Editing a minibinder against a WYL domain-containing protein

The target was a WYL domain-containing protein from Bacillaceae, and the sequence used may represent just one domain of it. The site lay mainly across a set of strands, with short helical stretches and loops alongside. The binder was a 75-residue minibinder with three helices.

Target sequence: MNSTFKCCLEQQTPVEIIYLAANGHITQRTILIKGINGHTVRARCLLRNQERTFKLNHILAARMVKGRRTESA

Starting binder: SKELEELIERGARLLRKVEAKKKKSKNLKTAAKALKMILEGNYEYFGYSYEEEIKILKKVIKIVEKLLEEEEENG

Folding the sequences together gives this model.
Amino acid sequence: MNSTFKCCLEQQTPVEIIYLAANGHITQRTILIKGINGHTVRARCLLRNQERTFKLNHILAARMVKGRRTESA
Amino acid sequence: SKELEELIERGARLLRKVEAKKKKSKNLKTAAKALKMILEGNYEYFGYSYEEEIKILKKVIKIVEKLLEEEEENG
């Protein structure tokens, strides 16, 4: 389990991921991690405000959101 | 070490090849972004182990190579 994801879960820090979907599409999403479950990450996609489950081994790249754009209060 | 260094060099060459293309699909652009993120913000920033980074870098390189191949066939 990636310790960065665990830290982001605990601190509710947004994470930008690049994800390989089962259909071969590659997407970029910003997520709030809600749970980490062995091989999967349950998270809320911030753009669409809906919950999704991501396979850890299909996350191609990830980084914490480091910008100063704190749109939430 | 030497395997990671070779993968980084291969990835950098591949990224330059993609960036030189005038026309790129969204899939190719997004996959190349993943490659760029790994090359720039590598294992220190994301907490990846050395072995995890090698595995992911190999996977991303293969994906970008496949997509680039497909794009070359189309144009």
């Amino acid at each position: 389990m990636n310790s960065t994801f665990k830290c982001c879960l605990e601190q509710q820090t947004p994470v930008e991921i690049i994800y390989l979907a089962a259909n071969g599409h590659i997407t970029q999403r910003t997520i709030l991690i809600k749970g980490i479950n062995g091989h999967t990450v349950r998270a809320r996609c911030l753009l669409r405000n809906q919950e999704r489950t991501f396979k850890l081994n299909h996350i191609l790249a990830a980084r914490m959101v480091k910008g100063r754009r704190t749109e939430s209060a | 070490s030497k395997e990671l260094e070779e993968l980084i060099e291969r990835g950098a060459r591949l990224l330059r090849k993609v960036e030189a293309k005038k026309k790129k699909s969204k899939n190719l652009k997004t996959a190349a972004k993943a490659l760029k993120m790994i090359l720039e913000g590598n294992y220190e920033y994301f907490g990846y182990s050395y072995e995890e980074e090698i595995k992911i870098l190999k996977k991303v390189i293969k994906i970008v190579e496949k997509l680039l191949e497909e794009e070359e066939e189309n144009g």

The target's strands presented hydrophobic side chains, including Ile18, Leu20, Ile26 and Leu60, along with the polar Glu16, Gln28 and Arg63. Its helical stretches contributed Thr4, Phe5, Leu56 and Asn57. Every structure and every judgment of binding here was computed, and none was measured. Each mutant was built on the best design so far, the reference, and compared with it.

The first mutant combined Lys33 to Phe and Ile56 to Val. In the binder's second helix, Lys33 had formed a salt bridge with target Glu16, hydrogen-bonded to Gln28 and lain against Ile18. In its third helix, Ile56 had touched target Leu60. This binder was predicted to bind less avidly than the reference, and it had no reliable pose from which to read contacts. Phenylalanine can make neither of the lysine's polar interactions, a plausible cost, although the shorter valine may also have mattered.

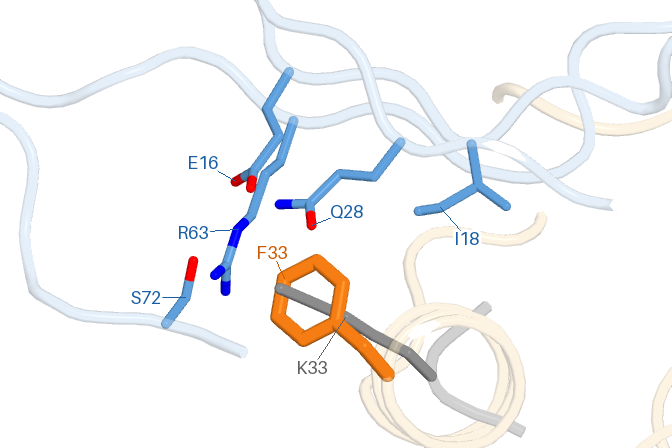
Binder Lys33 to Phe, with the old side chain gray, the new one orange, and target residues including Glu16, Ile18, Gln28 and Arg63 blue. These views use one predicted model apiece and draw its polar contacts as dashes; the text counts only contacts that most of the models share.

Glu9 to Arg came together with Phe46 to Arg. Binder Glu9, in the first helix, had no consistent contact with the target. Phe46, in the loop between the second and third helices, had touched target Ala62 and made a backbone hydrogen bond to Thr4. With both arginines in place, predicted binding fell. The binder could not be placed with confidence, so contacts offered no explanation, and neither edit could be blamed individually.

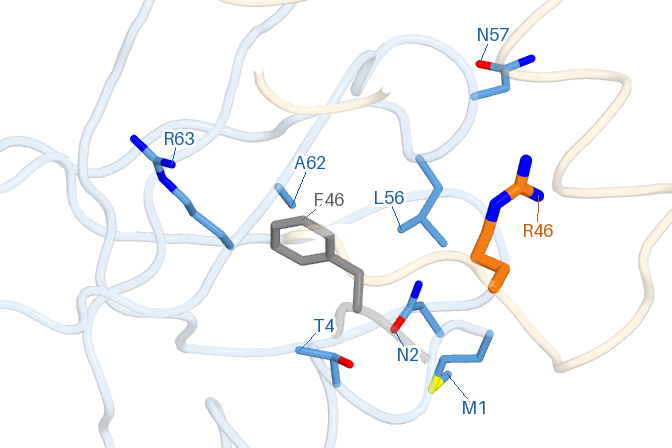
Binder Phe46 to Arg, laid onto the reference pose, near target Thr4, Leu56, Asn57 and Ala62.

Ala34 to Ile enlarged a residue of the binder's second helix that had rested on target Ile18. The computed verdict was greatly reduced binding. No trustworthy pose emerged, but the likely reason was crowding: alanine lets a helix lie close against a strand, and a bulky, branched side chain could hold the two apart.

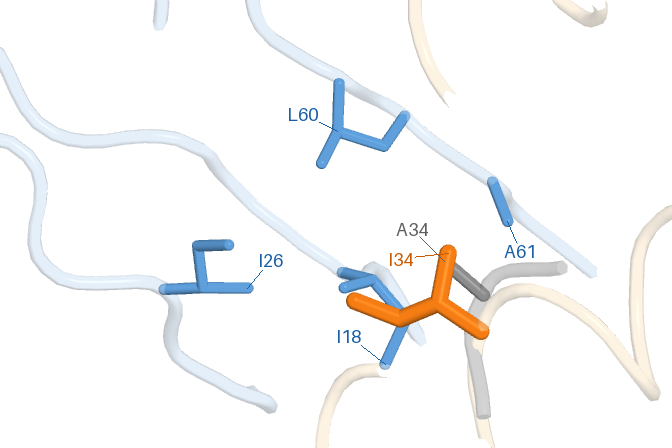
Binder Ala34 to Ile, laid onto the reference pose, among target Ile18, Ile26, Leu60 and Ala61.

Lys59 to Ala trimmed a third-helix side chain that had lain against target Leu60 and hydrogen-bonded to the backbone of Asn57. The mutant was expected to bind less avidly than the reference, which remained the starting design. Its pose was uncertain, but alanine presumably lacked both the reach and the donor group to replace the lysine.

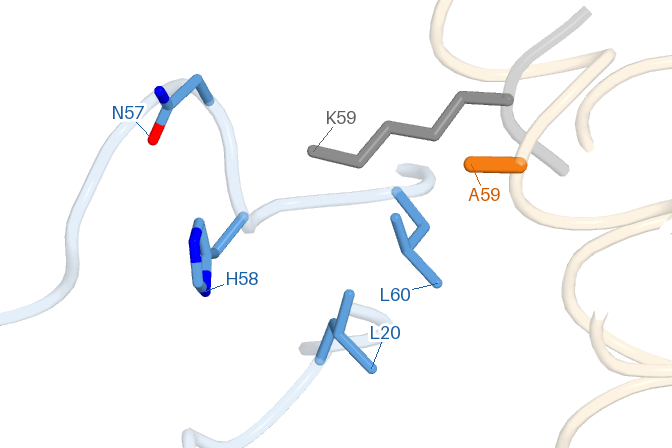
Binder Lys59 to Ala beside target Leu20, Asn57, His58 and Leu60.

Asn27 to Gln was paired with Glu44 to Ala. Binder Asn27, in the second helix, had only grazed target Ile26, and Glu44 in the loop had no regular partner. With these edits in place, predicted binding rose sharply, and both were carried forward in a new reference. Gln27 lay against target Ile26 and hydrogen-bonded to its backbone, suggesting that one extra methylene brought the amide within reach of the strand. Ala44 made no lasting contact, though removing a charge from the loop may have contributed. Nearby, binder Phe46 settled against target Thr4 and Phe5, while binder Tyr45 left target Arg63.

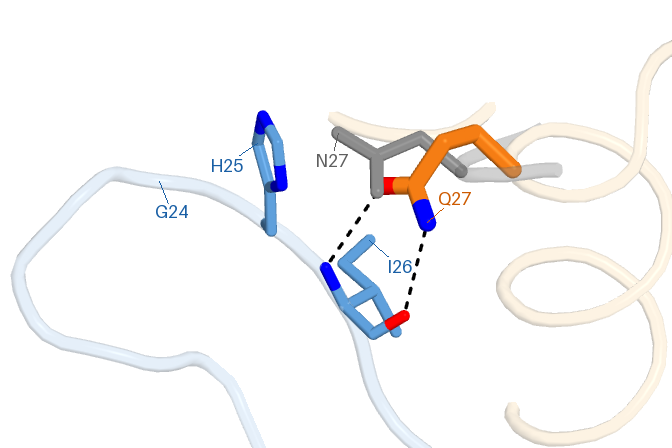
Binder Asn27 to Gln beside target Gly24, His25 and Ile26.

Lys33 to Phe was then combined with Tyr45 to Phe. Binder Lys33 had paired with target Glu16 and touched Ile18 and Gln28, close to the like charge of Arg63, while the loop's Tyr45 had no stable contact. The computed verdict was reduced binding. Phe33 touched target Glu16, Ile18 and Arg63. Phe45 made a backbone hydrogen bond to target Asn2 and nestled among the target's Thr4, Phe5, Cys8, Val15, Ile33 and Ala62. Binder Phe46 traded target Thr4 for Leu56 and Ile59. One reading was that all this new packing could not repay the lost salt bridge.

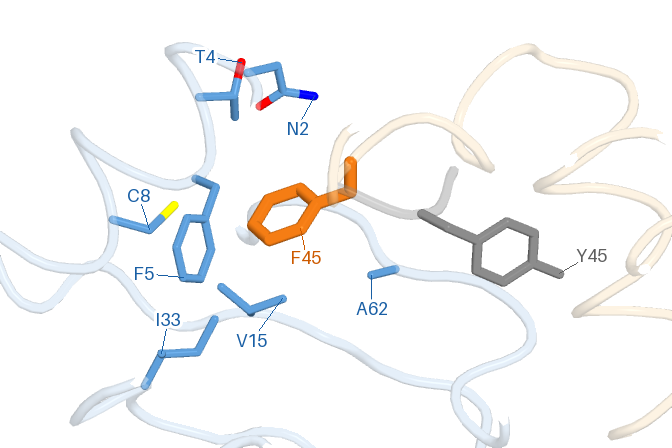
Binder Tyr45 to Phe among target Asn2, Thr4, Phe5, Cys8, Val15, Ile33 and Ala62.

Lys33 to Leu replaced the same salt-bridging lysine, alongside Ile63 to Ala, at a third-helix position that had touched target Ile26. This binder was predicted to bind less avidly than the reference. Leu33 kept only target Ile18, and Ala63 scarcely reached Ile26. Every mutant lacking the lysine had fared worse, which suggested that its polar contacts mattered, although each had carried another edit too.

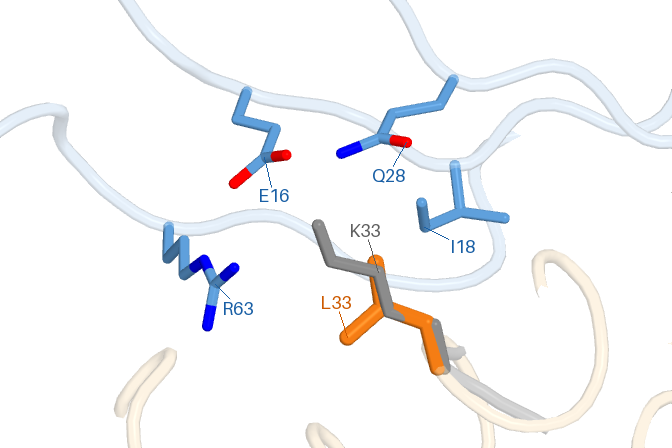
Binder Lys33 to Leu beside target Glu16, Ile18, Gln28 and Arg63.

Tyr45 to Val removed a ring from the binder's loop that had no persistent target contact in the reference. With valine in place, predicted binding stayed about level, and the edit was not kept. Valine found no partner either, so the ring appeared dispensable in this arrangement of the loop.

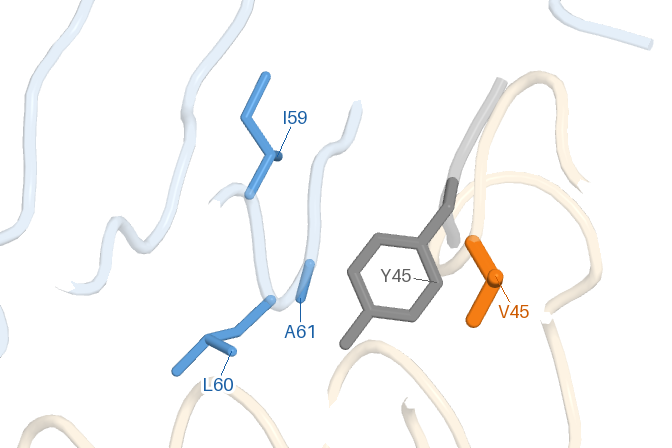
Binder Tyr45 to Val, shown with target Ile59, Leu60 and Ala61.

Phe46 to Leu came with Lys59 to Asp. Binder Phe46 had rested on target Thr4 and Phe5, while Lys59 by now only brushed target Leu20, Asn57 and Leu60. The computed verdict was greatly reduced binding. Leu46 retained Phe5 alone, and Asp59 had no sustained contact. A short acid is a poor substitute for a long, basic side chain, and the result agreed with the earlier alanine at binder position 59. Still, the lost contacts seemed modest for so large a drop, and the two edits could not be separated.

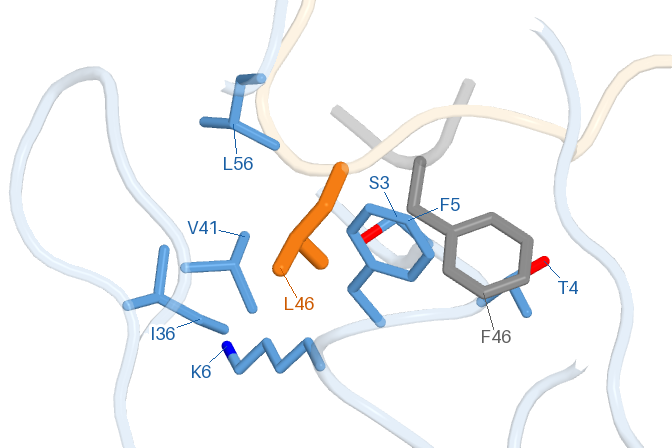
Binder Phe46 to Leu, shown with target residues including Thr4, Phe5 and Leu56.

Ile38 to Val and Tyr43 to Gly both shrank binder side chains. Ile38, in the second helix, had skimmed target Leu60 and Ala61, and Tyr43 in the loop had no fixed partner. The mutant was expected to bind about as avidly as the reference, which stood. Val38 kept the same light contacts, and Gly43 also came just within reach of those residues. Binder Asn42 gained a hydrogen bond with target Ala62, backbone to backbone, while binder Phe46 lost target Thr4, changes that may have offset each other.

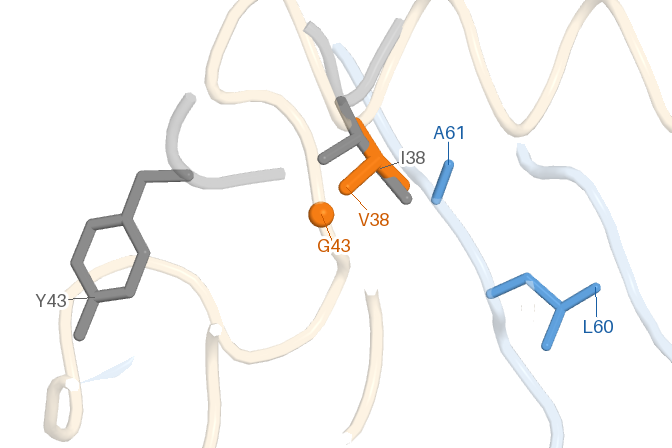
Binder Tyr43 to Gly and Ile38 to Val near target Leu60 and Ala61, with the old binder laid onto the new pose.

Ile56 to Ala cut back a third-helix residue that had leaned on target Leu60. With alanine in place, modelled binding stayed roughly level, and the reference was retained. Ala56 lost the contact, but binder Lys59 and Ile63 closed onto Leu60, so neighbours apparently covered for it. Elsewhere, binder Met37 gained target Glu16, and binder Phe46 left target Thr4 and Phe5.

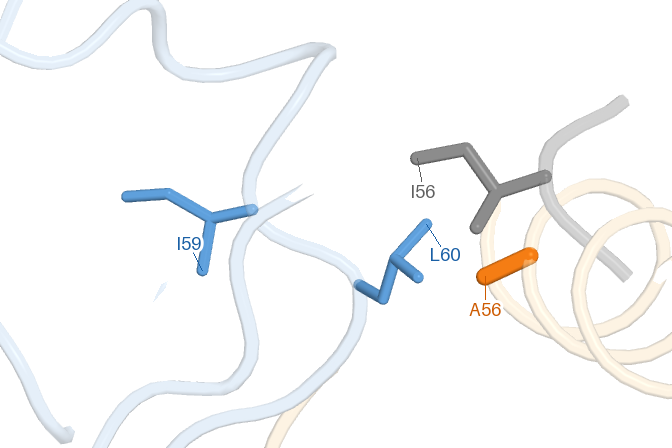
Binder Ile56 to Ala beside target Ile59 and Leu60.

Thr30 to Leu was paired with Glu73 to Lys. Binder Thr30, in the second helix, had touched target Ile18, Ile26 and Thr27, whereas Glu73, late in the third helix, had no consistent contact. The computed verdict was improved binding, and this mutant became the reference. Leu30 lay on target Ile26 and Thr27, and binder Ile63 gained target Leu60. A nonpolar leucine plausibly suited the surface around Ile26 better than threonine with its hydroxyl. Lys73 found no partner, but an effect of the charge reversal could not be excluded.

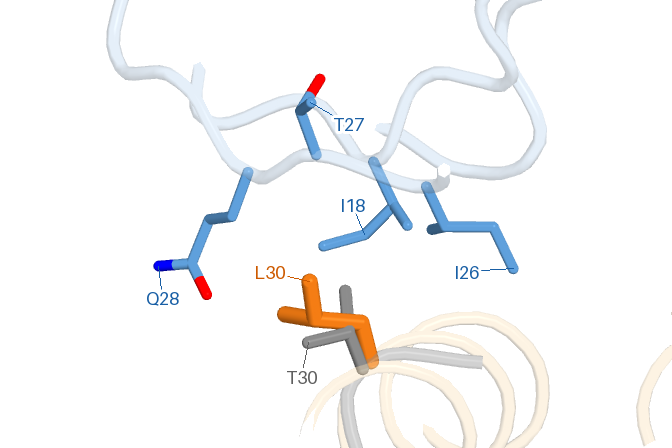
Binder Thr30 to Leu beside target Ile18, Ile26, Thr27 and Gln28.

Leu30 to Arg and Ala34 to Tyr altered successive turns of the binder's second helix, where the leucine had covered target Ile26 and Thr27 and the alanine had met Ile18. This binder was predicted to bind far less avidly than the reference, and its placement was unreliable. Tyrosine probably crowded position 34, as isoleucine seemed to have done, and a charge beside target Ile26 may have added to the cost.

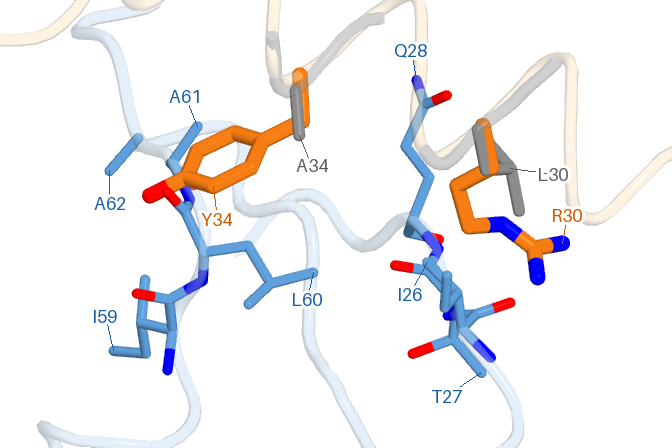
Binder Ala34 to Tyr and Leu30 to Arg, laid onto the reference pose, near target Ile26, Thr27, Gln28, Leu60 and Ala61.

Leu67 to Val shortened a third-helix residue that had just reached target Ile26. With valine in place, predicted binding stayed about level, and the edit was dropped. Val67 made the same glancing contact, as might be expected at a tolerant rim position. Binder Tyr48 gained packing and a hydrogen bond with target Asn2, without evident benefit.

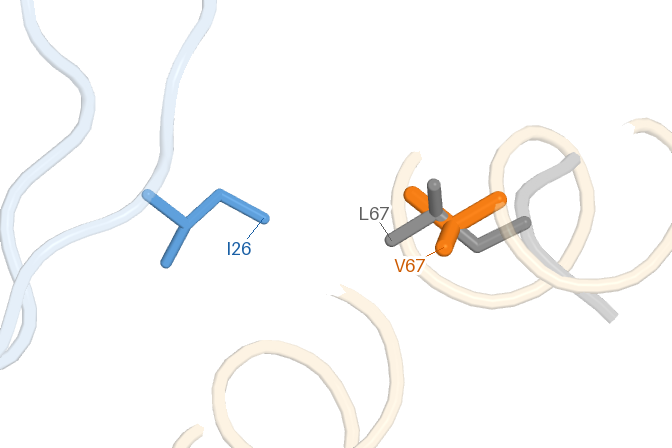
Binder Leu67 to Val beside target Ile26.

Leu30 to Ile came with Tyr43 to Lys. Binder Leu30 had lain on target Ile26 and Thr27, and in this reference Tyr43 touched target Thr4. The computed verdict was essentially unchanged binding, so the reference stood. Ile30 contacted target Ile18 and Ile26, binder Lys33 slipped off Ile18, and Lys43 had no lasting partner. Position 30 seemed to accept either aliphatic shape.

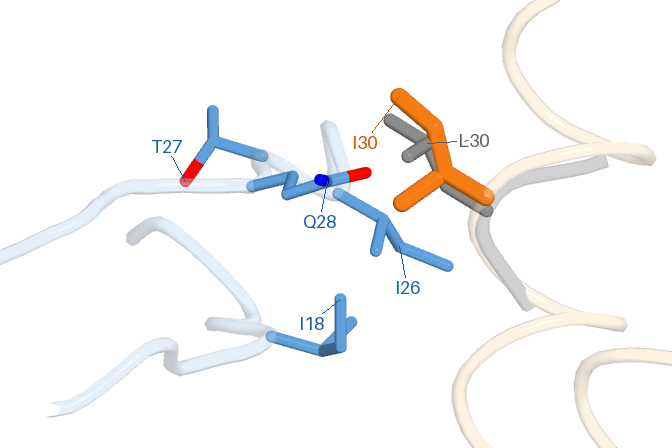
Binder Leu30 to Ile beside target Ile18, Ile26, Thr27 and Gln28.

Tyr43 to Phe and Leu67 to Gln changed the binder's loop contact with target Thr4 and its faint one with Ile26. The mutant was expected to bind about as avidly as the reference and was not kept. Phe43 only brushed target Ala62, and Gln67 made no regular contact, suggesting that neither original contact bore much load.

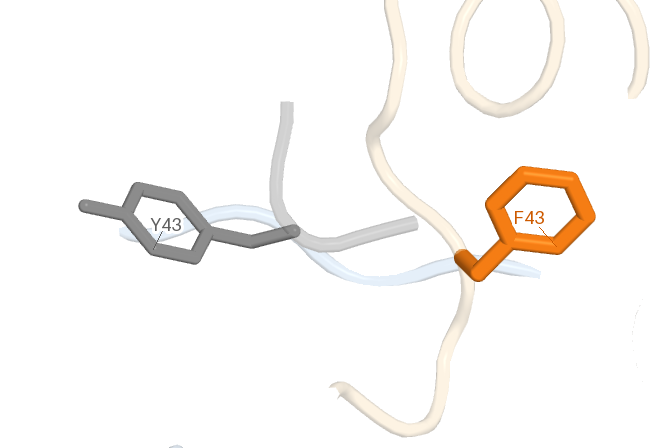
Binder Tyr43 to Phe, with the old binder laid onto the new pose and no target residue close enough to be drawn.

Met37 to Glu and Ile38 to Pro changed neighbours in the binder's second helix. Met37 had stretched across target Ile18, Ala61, Ala62 and Arg63, while Ile38 had grazed Leu60 and Ala61. With both edits in place, predicted binding fell. Glu37 held none of the methionine's contacts, Pro38 scarcely met Ala61, and binder Lys33 lost its salt bridge to target Glu16 while moving away from Arg63. Binder Ala34 gained target Leu60, and binder Tyr43 reached target Ile18 and hydrogen-bonded to Glu16. A carboxylate probably suited this largely nonpolar patch poorly, and proline may have distorted the helix.

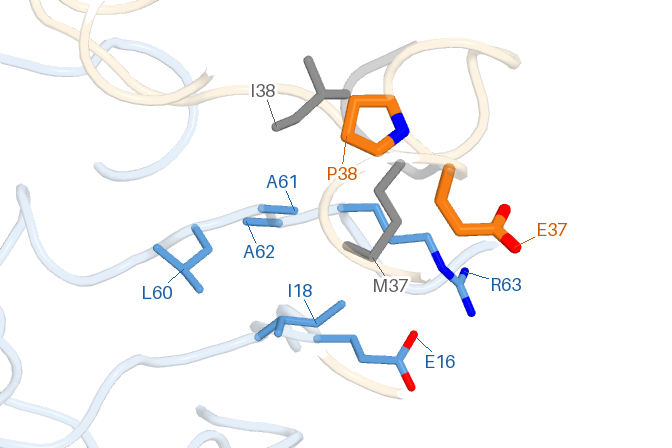
Binder Met37 to Glu and Ile38 to Pro among target Glu16, Ile18, Leu60, Ala61, Ala62 and Arg63.

Ile63 to Leu and Leu67 to Tyr both lay in the binder's third helix, where Ile63 had rested on target Leu60 and Leu67 had skimmed Ile26. The computed verdict was about the same binding, leaving the reference in place. Leu63 kept the Leu60 contact, binder Ile56 joined it, and Tyr67 lay more fully on target Ile26. Extra packing along this helix apparently bought little.

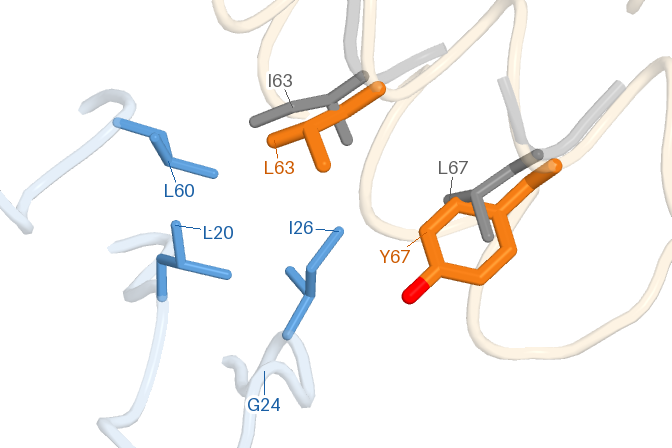
Binder Ile63 to Leu and Leu67 to Tyr near target Leu20, Gly24, Ile26 and Leu60.

Phe46 to Arg was then made alone, at a loop position where the ring had touched target Phe5 and Ala62. This binder was predicted to bind more avidly than the reference and replaced it. Arg46 lay against target Phe5 and Leu56 and hydrogen-bonded to the target backbone at Leu56 and Ile59. Its aliphatic stem probably preserved packing while its guanidinium group added bonds that a phenyl ring cannot make. The same edit had fared worse alongside Glu9 to Arg in the starting design, so either that partner or the different background presumably accounted for the contrast.

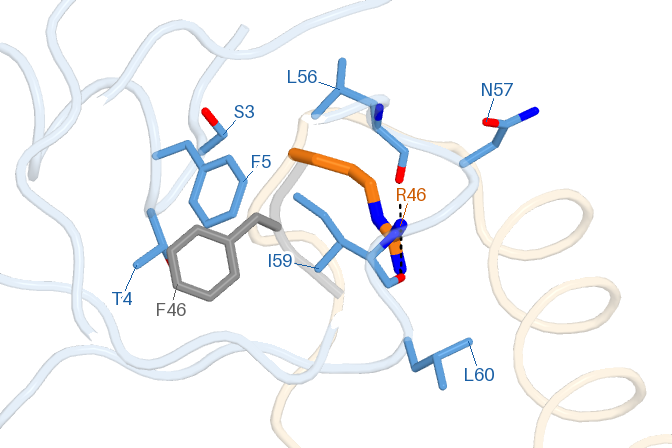
Binder Phe46 to Arg among target Thr4, Phe5, Leu56, Asn57, Ile59 and Leu60.

That mutant was the best design overall, carrying Asn27 to Gln, Thr30 to Leu, Glu44 to Ala, Phe46 to Arg and Glu73 to Lys. Its interface was modelled with confidence, and its predicted binding was far better than that of the start.

Final binder: SKELEELIERGARLLRKVEAKKKKSKQLKLAAKALKMILEGNYAYRGYSYEEEIKILKKVIKIVEKLLEEEEKNG

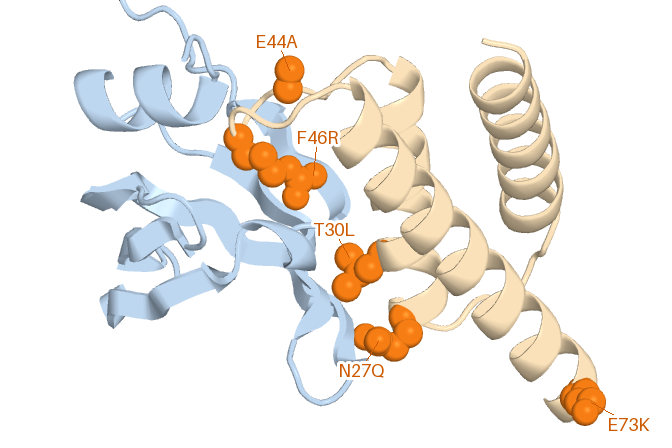
The whole final complex, with the target pale blue, the binder pale orange and the side chains that differ from the start as orange spheres.

Against this target, the predictions favored a binder whose second helix lay close along the strands. That meant a glutamine at 27 reaching the backbone of target Ile26, leucine or isoleucine at 30 covering its side chain, a lysine at 33 pairing with target Glu16, a small alanine at 34 against target Ile18, and a methionine at 37 spanning target Ile18 and Ala61 through Arg63. Of these binder positions only 34 was tested alone, so the other preferences rested on paired edits and modelled contacts.

In the binder's loop, the predictions favored an arginine at 46 that could both pack and bond to the target backbone. Binder Tyr45 and Tyr48 also bonded to that backbone in the final model, though their worth there went untested. The third helix gathered Ile56, Val60 and Ile63 around target Leu60 and did best with Lys59 retained, while binder positions 43, 56 and 67 tolerated change. The predictions argued most strongly against bulk at binder position 34, and also against shortening Lys59, trading Lys33 for a hydrophobic residue, or putting an acid and a proline together at 37 and 38.